The target was the ATP-dependent Clp protease adapter protein ClpS from Rhodobacterales.

Target sequence: MALPLGNTRSMLSNVTLMADRKDNDDNDVGVALDVKPKTKRPPLYKVMILNDDFTPMEFVVMVLERFFGMSHAQSFELMLTVHKKGLAVVGVYSHEIAETKVAQVMDFAQRHQHPLQCTMEKE

Starting antibody Fv, with VH and VL each numbered sequentially: VH: QVQLQESGPGLVKPSETLSLTCTVSGGSVNSRNSFLGWIRQPPGKGLEWIGSIYHTGNTFYNPSLKSRVTISVDTSKNQFSLKMNSMTAADTAVYYCARADRGIRRDGDGYYVKLKDYWGQGTLVTVSS VL: QSALTQPPSVSGAPGQRVAISCTGSSASVDPPFRVHWYQQLPRTAPKLLIYGDSNRASGVPDRFSGSQSGTSASLVITGLQPEDEADYFCQSVDFSTRAKVFGTGTKVTVL

Backbone model:
Amino acid sequence: MALPLGNTRSMLSNVTLMADRKDNDDNDVGVALDVKPKTKRPPLYKVMILNDDFTPMEFVVMVLERFFGMSHAQSFELMLTVHKKGLAVVGVYSHEIAETKVAQVMDFAQRHQHPLQCTMEKE
Amino acid sequence: QVQLQESGPGLVKPSETLSLTCTVSGGSVNSRNSFLGWIRQPPGKGLEWIGSIYHTGNTFYNPSLKSRVTISVDTSKNQFSLKMNSMTAADTAVYYCARADRGIRRDGDGYYVKLKDYWGQGTLVTVSS
Amino acid sequence: QSALTQPPSVSGAPGQRVAISCTGSSASVDPPFRVHWYQQLPRTAPKLLIYGDSNRASGVPDRFSGSQSGTSASLVITGLQPEDEADYFCQSVDFSTRAKVFGTGTKVTVL
Repeated sequence: MALPLGNTRSMLSNVTLMADRKDNDDNDVGVALDVKPKTKRPPLYKVMILNDDFTPMEFVVMVLERFFGMSHAQSFELMLTVHKKGLAVVGVYSHEIAETKVAQVMDFAQRHQHPLQCTMEKE
Repeated sequence: QVQLQESGPGLVKPSETLSLTCTVSGGSVNSRNSFLGWIRQPPGKGLEWIGSIYHTGNTFYNPSLKSRVTISVDTSKNQFSLKMNSMTAADTAVYYCARADRGIRRDGDGYYVKLKDYWGQGTLVTVSS
Repeated sequence: QSALTQPPSVSGAPGQRVAISCTGSSASVDPPFRVHWYQQLPRTAPKLLIYGDSNRASGVPDRFSGSQSGTSASLVITGLQPEDEADYFCQSVDFSTRAKVFGTGTKVTVL
């Protein structure tokens, strides 16, 4: 597996669930918008490609090159892993990026009429 | 647990259309990680794959049968079906519906796929006048 | 027609080892040859035994093992038992036609 190292510093800025305000210290007046978001490491997600009986190997290689930035050699190796083991981890990303990658792959596969499955799991 | 049951006629006249239905219980017919299929076995002979259907509606057929085979899913009845036109004596066989499920399993730091298959009991279809 | 060739029959006494070959004729090997094995006991539906060349399906005893090399695969049964008497089929995919292909079948007889 090519490890995208989903954690060298890919810490997306933490986000509080409330509307954020910059640097204003105004607690307890019914306006929680003054709370600055605290820096946190968001959880990371593994993105995986699953094997099936009908998706051609050249399509899997194309997906890995196009959406995961792999060289042809890396893509071929990972495609063989998918074929042999039934799945492979193809990258580790923040939640938002992982969701985007899964959606891109699933849409691309569906448009090309392949049953290729892509999914994500919390690391 | 998931169970499959074939239903349909046991006798079909030459040139007529075979219509078989597989009823799925204990699970949804259109589960995302399931592959549904039809396989037949002439008496005393080996297995022949007829075709498969994926949850997205994609169908894949044995090239030697493709011109006369249709597989479809009826989610309201939790069934999938086989139609085969222009039956001949050579089509006499036991017909099986089958399902294969993929489950992702974790083992330490790794992931692997576990396959589980389900088959109907089979139904003999005889093509005779 | 892509053919998967198996010996028609093999036999062994209880406790012995038998091996069943499955040989593909596909010259274009992208991806590598990958095989599933099915057991069909008399008068029953087939049942998945080995998937992805060597992974045992749930409930399958470890005396069943599979392997693959090149365009050939092998199912090995050690410690042969009377209940292993069955037909065995390999199955692969011909990606040029997007078709599942079963092997010709092997009858295992326990003497």

All structures, and every verdict on binding, were computed rather than measured.

The first step combined VH S52T/R102N/Y111S with VL F95M. VH Ser52 lay against target Phe54, VH Arg102 against target Leu50 and Asn51, and VH Tyr111 across target Lys46, Met48 and Leu87, while VL Phe95 only grazed ClpS. Predicted binding was about the same, so the starting design remained the parent sequence. VH Asn102 and Ser111 gave up packing but gained hydrogen bonds to target Gln117 and Lys46, respectively, perhaps an even trade.

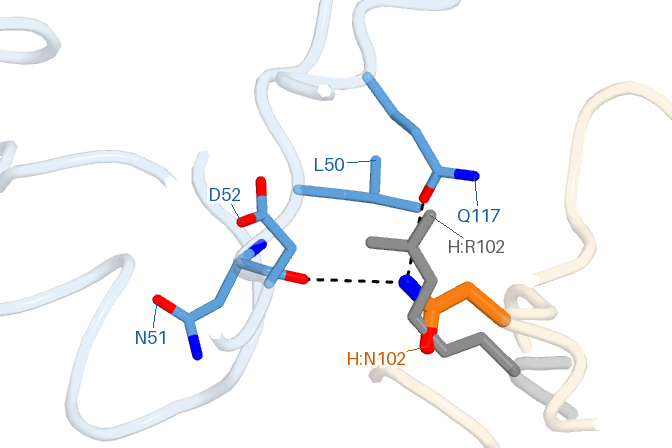
VH R102N, with the old side chain in gray, the new one in orange, and target Leu50, Asn51, Asp52 and Gln117 in blue. Dashes in these pictures mark polar contacts in a single prediction; the text counts only contacts that most of the models share.

Next came VH S52T with VL P32Y/F95L/K100R. VL Pro32 had touched target Leu80 and His83, and VL Lys100 had paired with target Asp53; the other two sat by target Phe54. The variant was a better predicted binder and became the parent sequence. In a shifted pose, VL Tyr32 met target Met57, and VL Arg100 kept the salt bridge. Aromatic rings pack well against methionine, which may have contributed, though no change was tested alone.

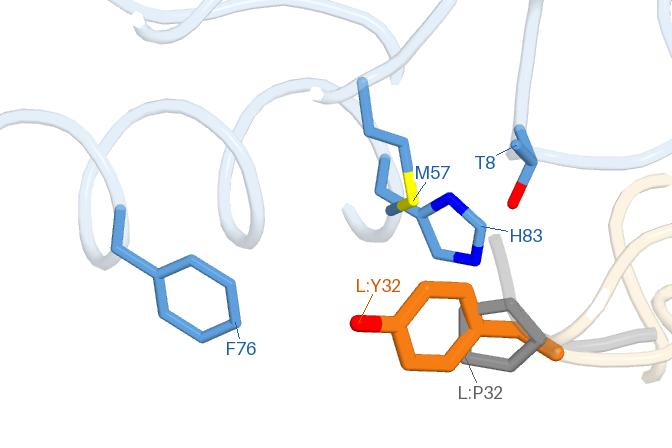
VL P32Y near target Met57, Phe76 and His83, with the old binder overlaid on the new pose.

Step three, VH F35L with VL S92R, altered residues that had no lasting contact with ClpS. It was computed to be neutral and was set aside. Neither replacement engaged the target, which probably explains the indifference.

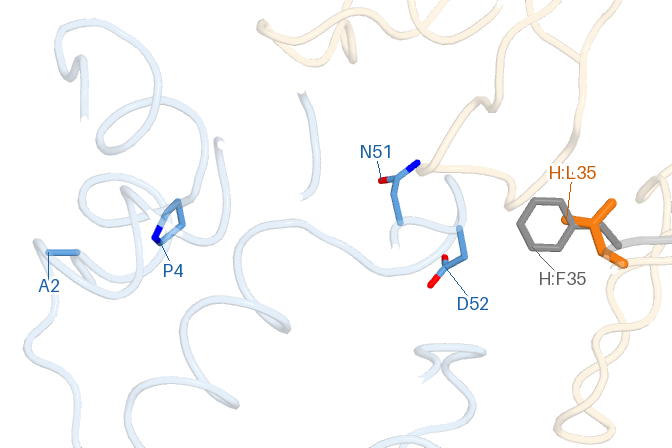
VH F35L with target Ala2, Pro4, Asn51 and Asp52.

Step four made VH Y54R/N58Q and VL D30N/R34Y. VH Tyr54 had covered target Asp52, Phe54 and Pro115, with VH Asn58 also on that proline. VL Asp30 had brushed target Gly6, and VL Arg34 had touched target Asn7 and His83. Binding was expected to hold steady, and the parent sequence stayed. VH Arg54 kept little of the ring's packing, but VH Gln58 bonded to the target Gln113 backbone and VL Tyr34 settled against target Asp53, Met57 and His83. Gains and losses may have cancelled.

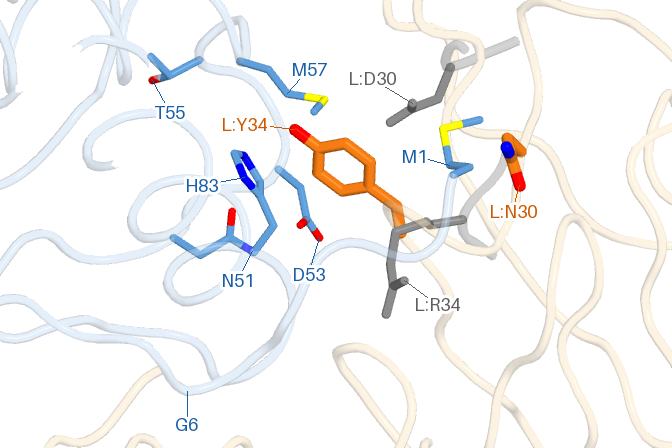
VL R34Y and D30N with target Gly6, Asp53, Met57 and His83.

VH F35A/L115G was then tried with VL D30K/R34K. Of the old residues, only VL Arg34 had real contacts, with target Asn7 and His83. The set was predicted to diminish binding and was dropped. VL Lys34 bonded to the backbone of target His83 and Lys84, but the pose moved, separating VH Tyr54 from target Asp52 and VH Arg102 from target Leu50. Removing two bulky VH side chains may have loosened the loops.

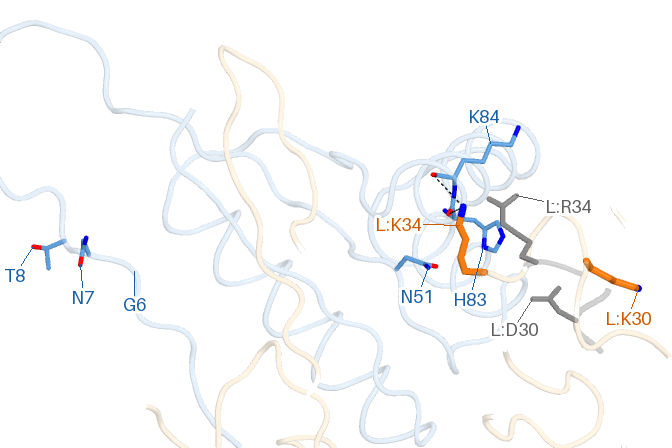
VL R34K and D30K with target Gly6, Asn7, His83 and Lys84.

Step six, VH S31G/L115G, involved no residue in steady contact with ClpS. It was computed to be unfavorable and was not kept. The glycines made no steady contacts either, yet VH Tyr54 slipped off target Asp52 and Phe54. Glycine makes a backbone more flexible, so the cost may have come through loop shape.

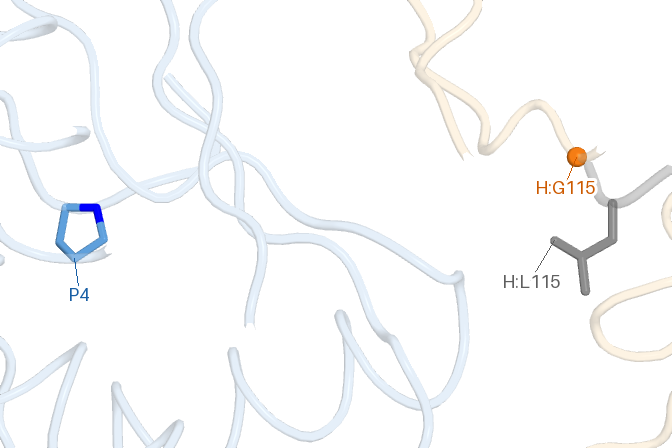
VH L115G with target Pro4.

Step seven joined VH R32F to VL D30L/R98D. VH Arg32 had skimmed target Gln117 and Thr119, VL Asp30 had skimmed target Gly6, and VL Arg98 had leaned on target Phe54. The variant was expected to be a far weaker binder and was discarded. No reliable pose emerged, so contacts could not explain the result. One possibility is that an aspartate at VL 98 was repelled by target Asp52 and Asp53.

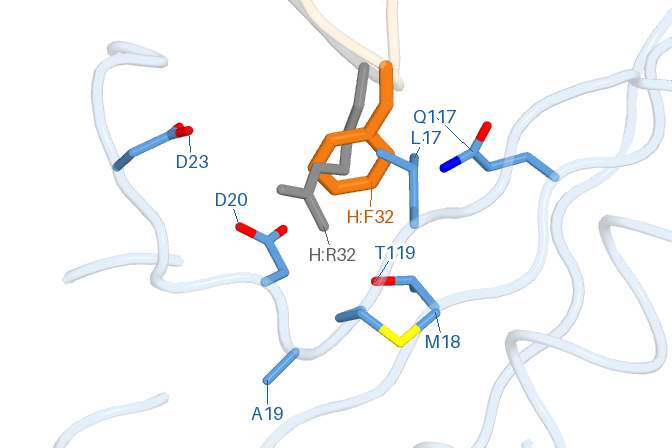
VH R32F near target Gln117 and Thr119, with the variant overlaid on the earlier design's pose.

VH L115F with VL Y32L followed. VH Leu115 had no stable target partner, while VL Tyr32 rested on target Met57. The pair was expected to hurt binding badly, and the parent sequence stood. VL Leu32 touched target Lys84 instead, and VH Phe115 stayed out of the interface. Either change could have been responsible, although every variant replacing VH Leu115 fared worse, suggesting a structural role.

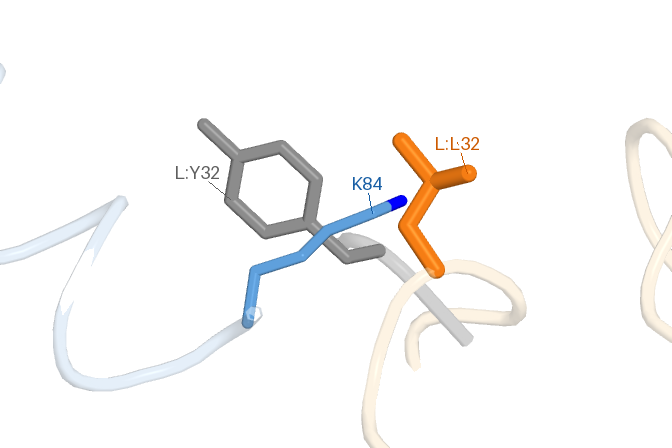
VL Y32L beside target Lys84, with the old binder overlaid on the new pose.

Step nine was VL P31K/Y32D, replacing a proline with no steady contact and the tyrosine on target Met57. It was predicted to boost binding and was carried forward. VL Asp32 still touched that methionine, and VL Lys31 found no partner. The pose shifted, taking VH Arg106 away from the like charge of target Lys46. That relief may have mattered, since the local contacts offered little explanation.

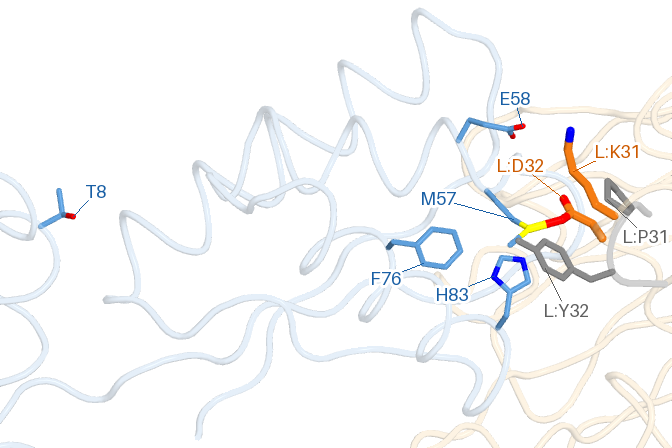
VL Y32D and P31K with target Met57, Glu58, Phe76 and His83.

Step ten combined VH A100E/Y111F with VL D32Y. VH Ala100 had no steady contact, VH Tyr111 had hydrogen-bonded to target Lys46 and touched target Leu87 and Val89, and VL Asp32 had met target Met57. The result was expected to be a stronger binder and became the parent sequence. VH Phe111 lay against target Lys46, Met48 and Glu121, while VH Glu100 remained unengaged. The restored VL Tyr32 reached target Met57 and Leu80, its backbone bonding to target His83, and VH Phe35 moved onto target Asp52, Phe54 and Pro115. Better seating of these rings was a plausible cause.

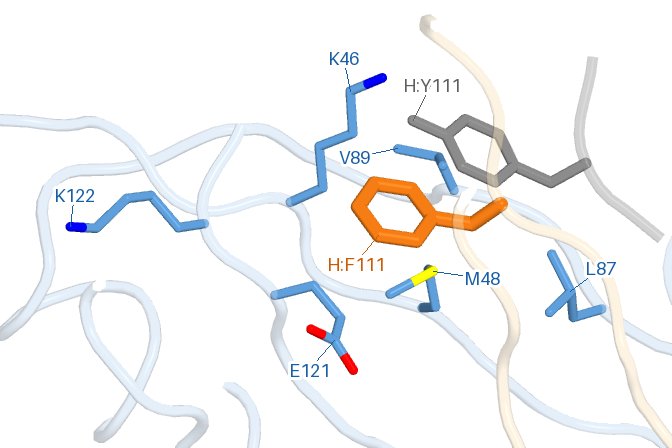
VH Y111F with target Lys46, Met48, Leu87, Val89 and Glu121.

The next changes were VH F60L/Y112L and VL F33Y. VH Phe60 had spanned target Phe54 and Pro115, VH Tyr112 had grazed target Leu87, and the VL Phe33 backbone had bonded to target Lys84. This was a poorer predicted binder and was not adopted. VH Leu60 reached only target Phe54, VL Tyr33 touched target His83, and target Lys84 lost its links to VL Asp53 and Gln68. Thinner contact at either patch could account for the decline.

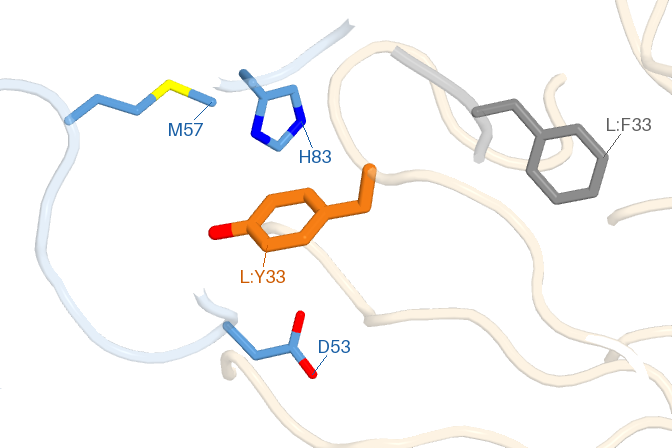
VL F33Y near target Asp53, Met57 and His83, with the old binder overlaid on the new pose.

Step twelve paired VH Y54V/R106K with VL V93I. VH Tyr54 had rested on target Pro115, VH Arg106 had bonded to the backbone of target Lys122 and Glu123, and VL Val93 had touched target Asp53. The combination was computed to be unfavorable and was dropped. VH Val54 and VL Ile93 kept those partners, but VH Lys106 let go, perhaps because lysine is shorter and less suited to bridging backbone carbonyls.

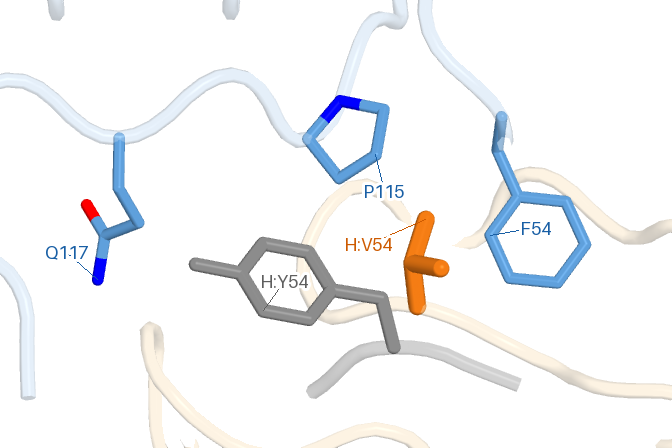
VH Y54V with target Phe54, Pro115 and Gln117.

Then came VH R32Q with VL D53W/V93Y. VH Arg32 had brushed target Gln117, VL Asp53 had formed a salt bridge with target Lys84, and VL Val93 had sat against the target's own Asp53. The changes were expected to hurt, leaving the parent sequence in place. VL Tyr93 added contact with target Phe54, but VL Trp53 merely lay against target Lys84, which also lost its hydrogen bonds to VL Phe33 and Gln68. Extra bulk apparently could not replace that polar network.

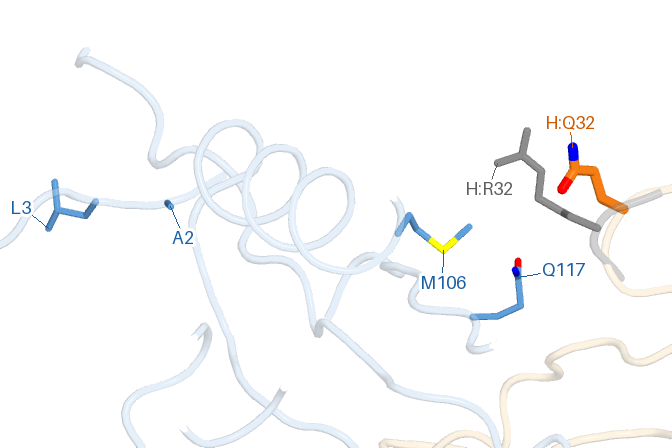
VH R32Q with target Met106 and Gln117.

Step fourteen made VH N33E/T52G/F111L and VL R98F. VH Asn33 had bonded to target Gln117, VH Thr52 had touched target Phe54, and VH Phe111 had covered target Lys46, Met48 and Glu121. VL Arg98 had bonded to the backbone of target Asp53 and Thr55. The set was predicted to diminish binding sharply and was discarded. VH Glu33 and Gly52 lost contact, VH Leu111 reached only target Leu87, and VL Phe98 lay on target Phe54 and Pro56 without the hydrogen bonds. Several losses probably added up.

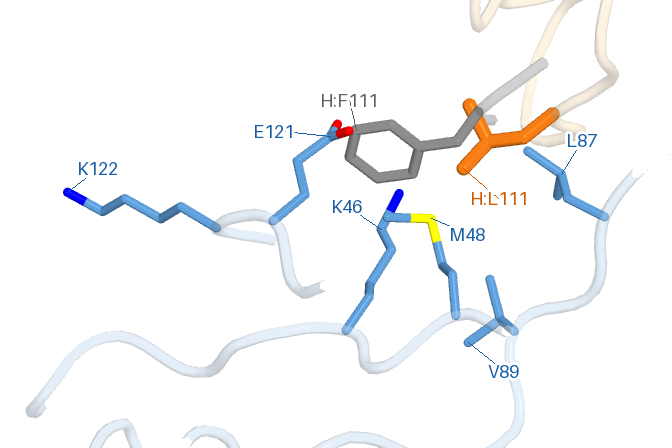
VH F111L with target Lys46, Met48, Leu87 and Glu121.

The best design came from step ten and was a far better predicted binder than the start. It carried VH S52T/A100E/Y111F and VL P31K/P32Y/F95L/K100R.

Its sequence: VH: QVQLQESGPGLVKPSETLSLTCTVSGGSVNSRNSFLGWIRQPPGKGLEWIGTIYHTGNTFYNPSLKSRVTISVDTSKNQFSLKMNSMTAADTAVYYCAREDRGIRRDGDGFYVKLKDYWGQGTLVTVSS VL: QSALTQPPSVSGAPGQRVAISCTGSSASVDKYFRVHWYQQLPRTAPKLLIYGDSNRASGVPDRFSGSQSGTSASLVITGLQPEDEADYFCQSVDLSTRARVFGTGTKVTVL

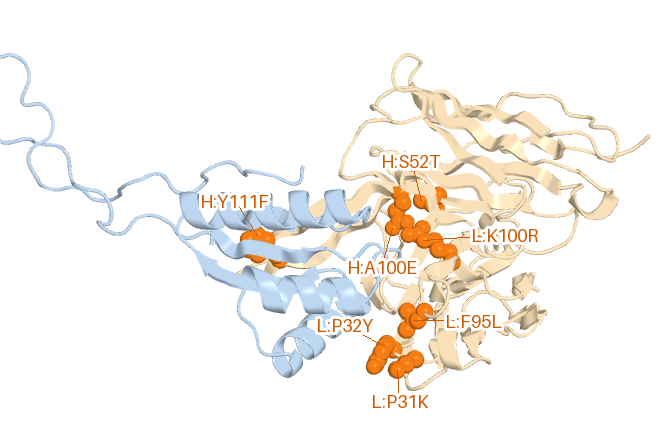
The whole final complex, with the target in pale blue, the binder in pale orange and the side chains that differ from the start as orange spheres.

Because changes always came in groups, the lessons for ClpS are inferences. The predictions favored aromatic cover over target Phe54 and Pro115, supplied by VH Phe35, Trp49, Tyr54 and Phe60. They also favored hydrophobic side chains on the target strands bearing Met48, Leu50 and Leu87, here VH Ile104 and Phe111, although serine at VH 111 was tolerated in one combination. At VL 32, contact with target Met57 accompanied every gain, whether from tyrosine or aspartate.

Around this packing, the predictions favored matched charges and hydrogen bonds: VL Arg34 and Arg100 against target Asp53, an acid at VL 53 against target Lys84, and arginines at VL 98 and VH 106 reaching the target backbone. They disfavored variants that replaced VL Arg98 or VH Leu115, enlarged VL Val93, or stripped target Lys84 of its polar partners.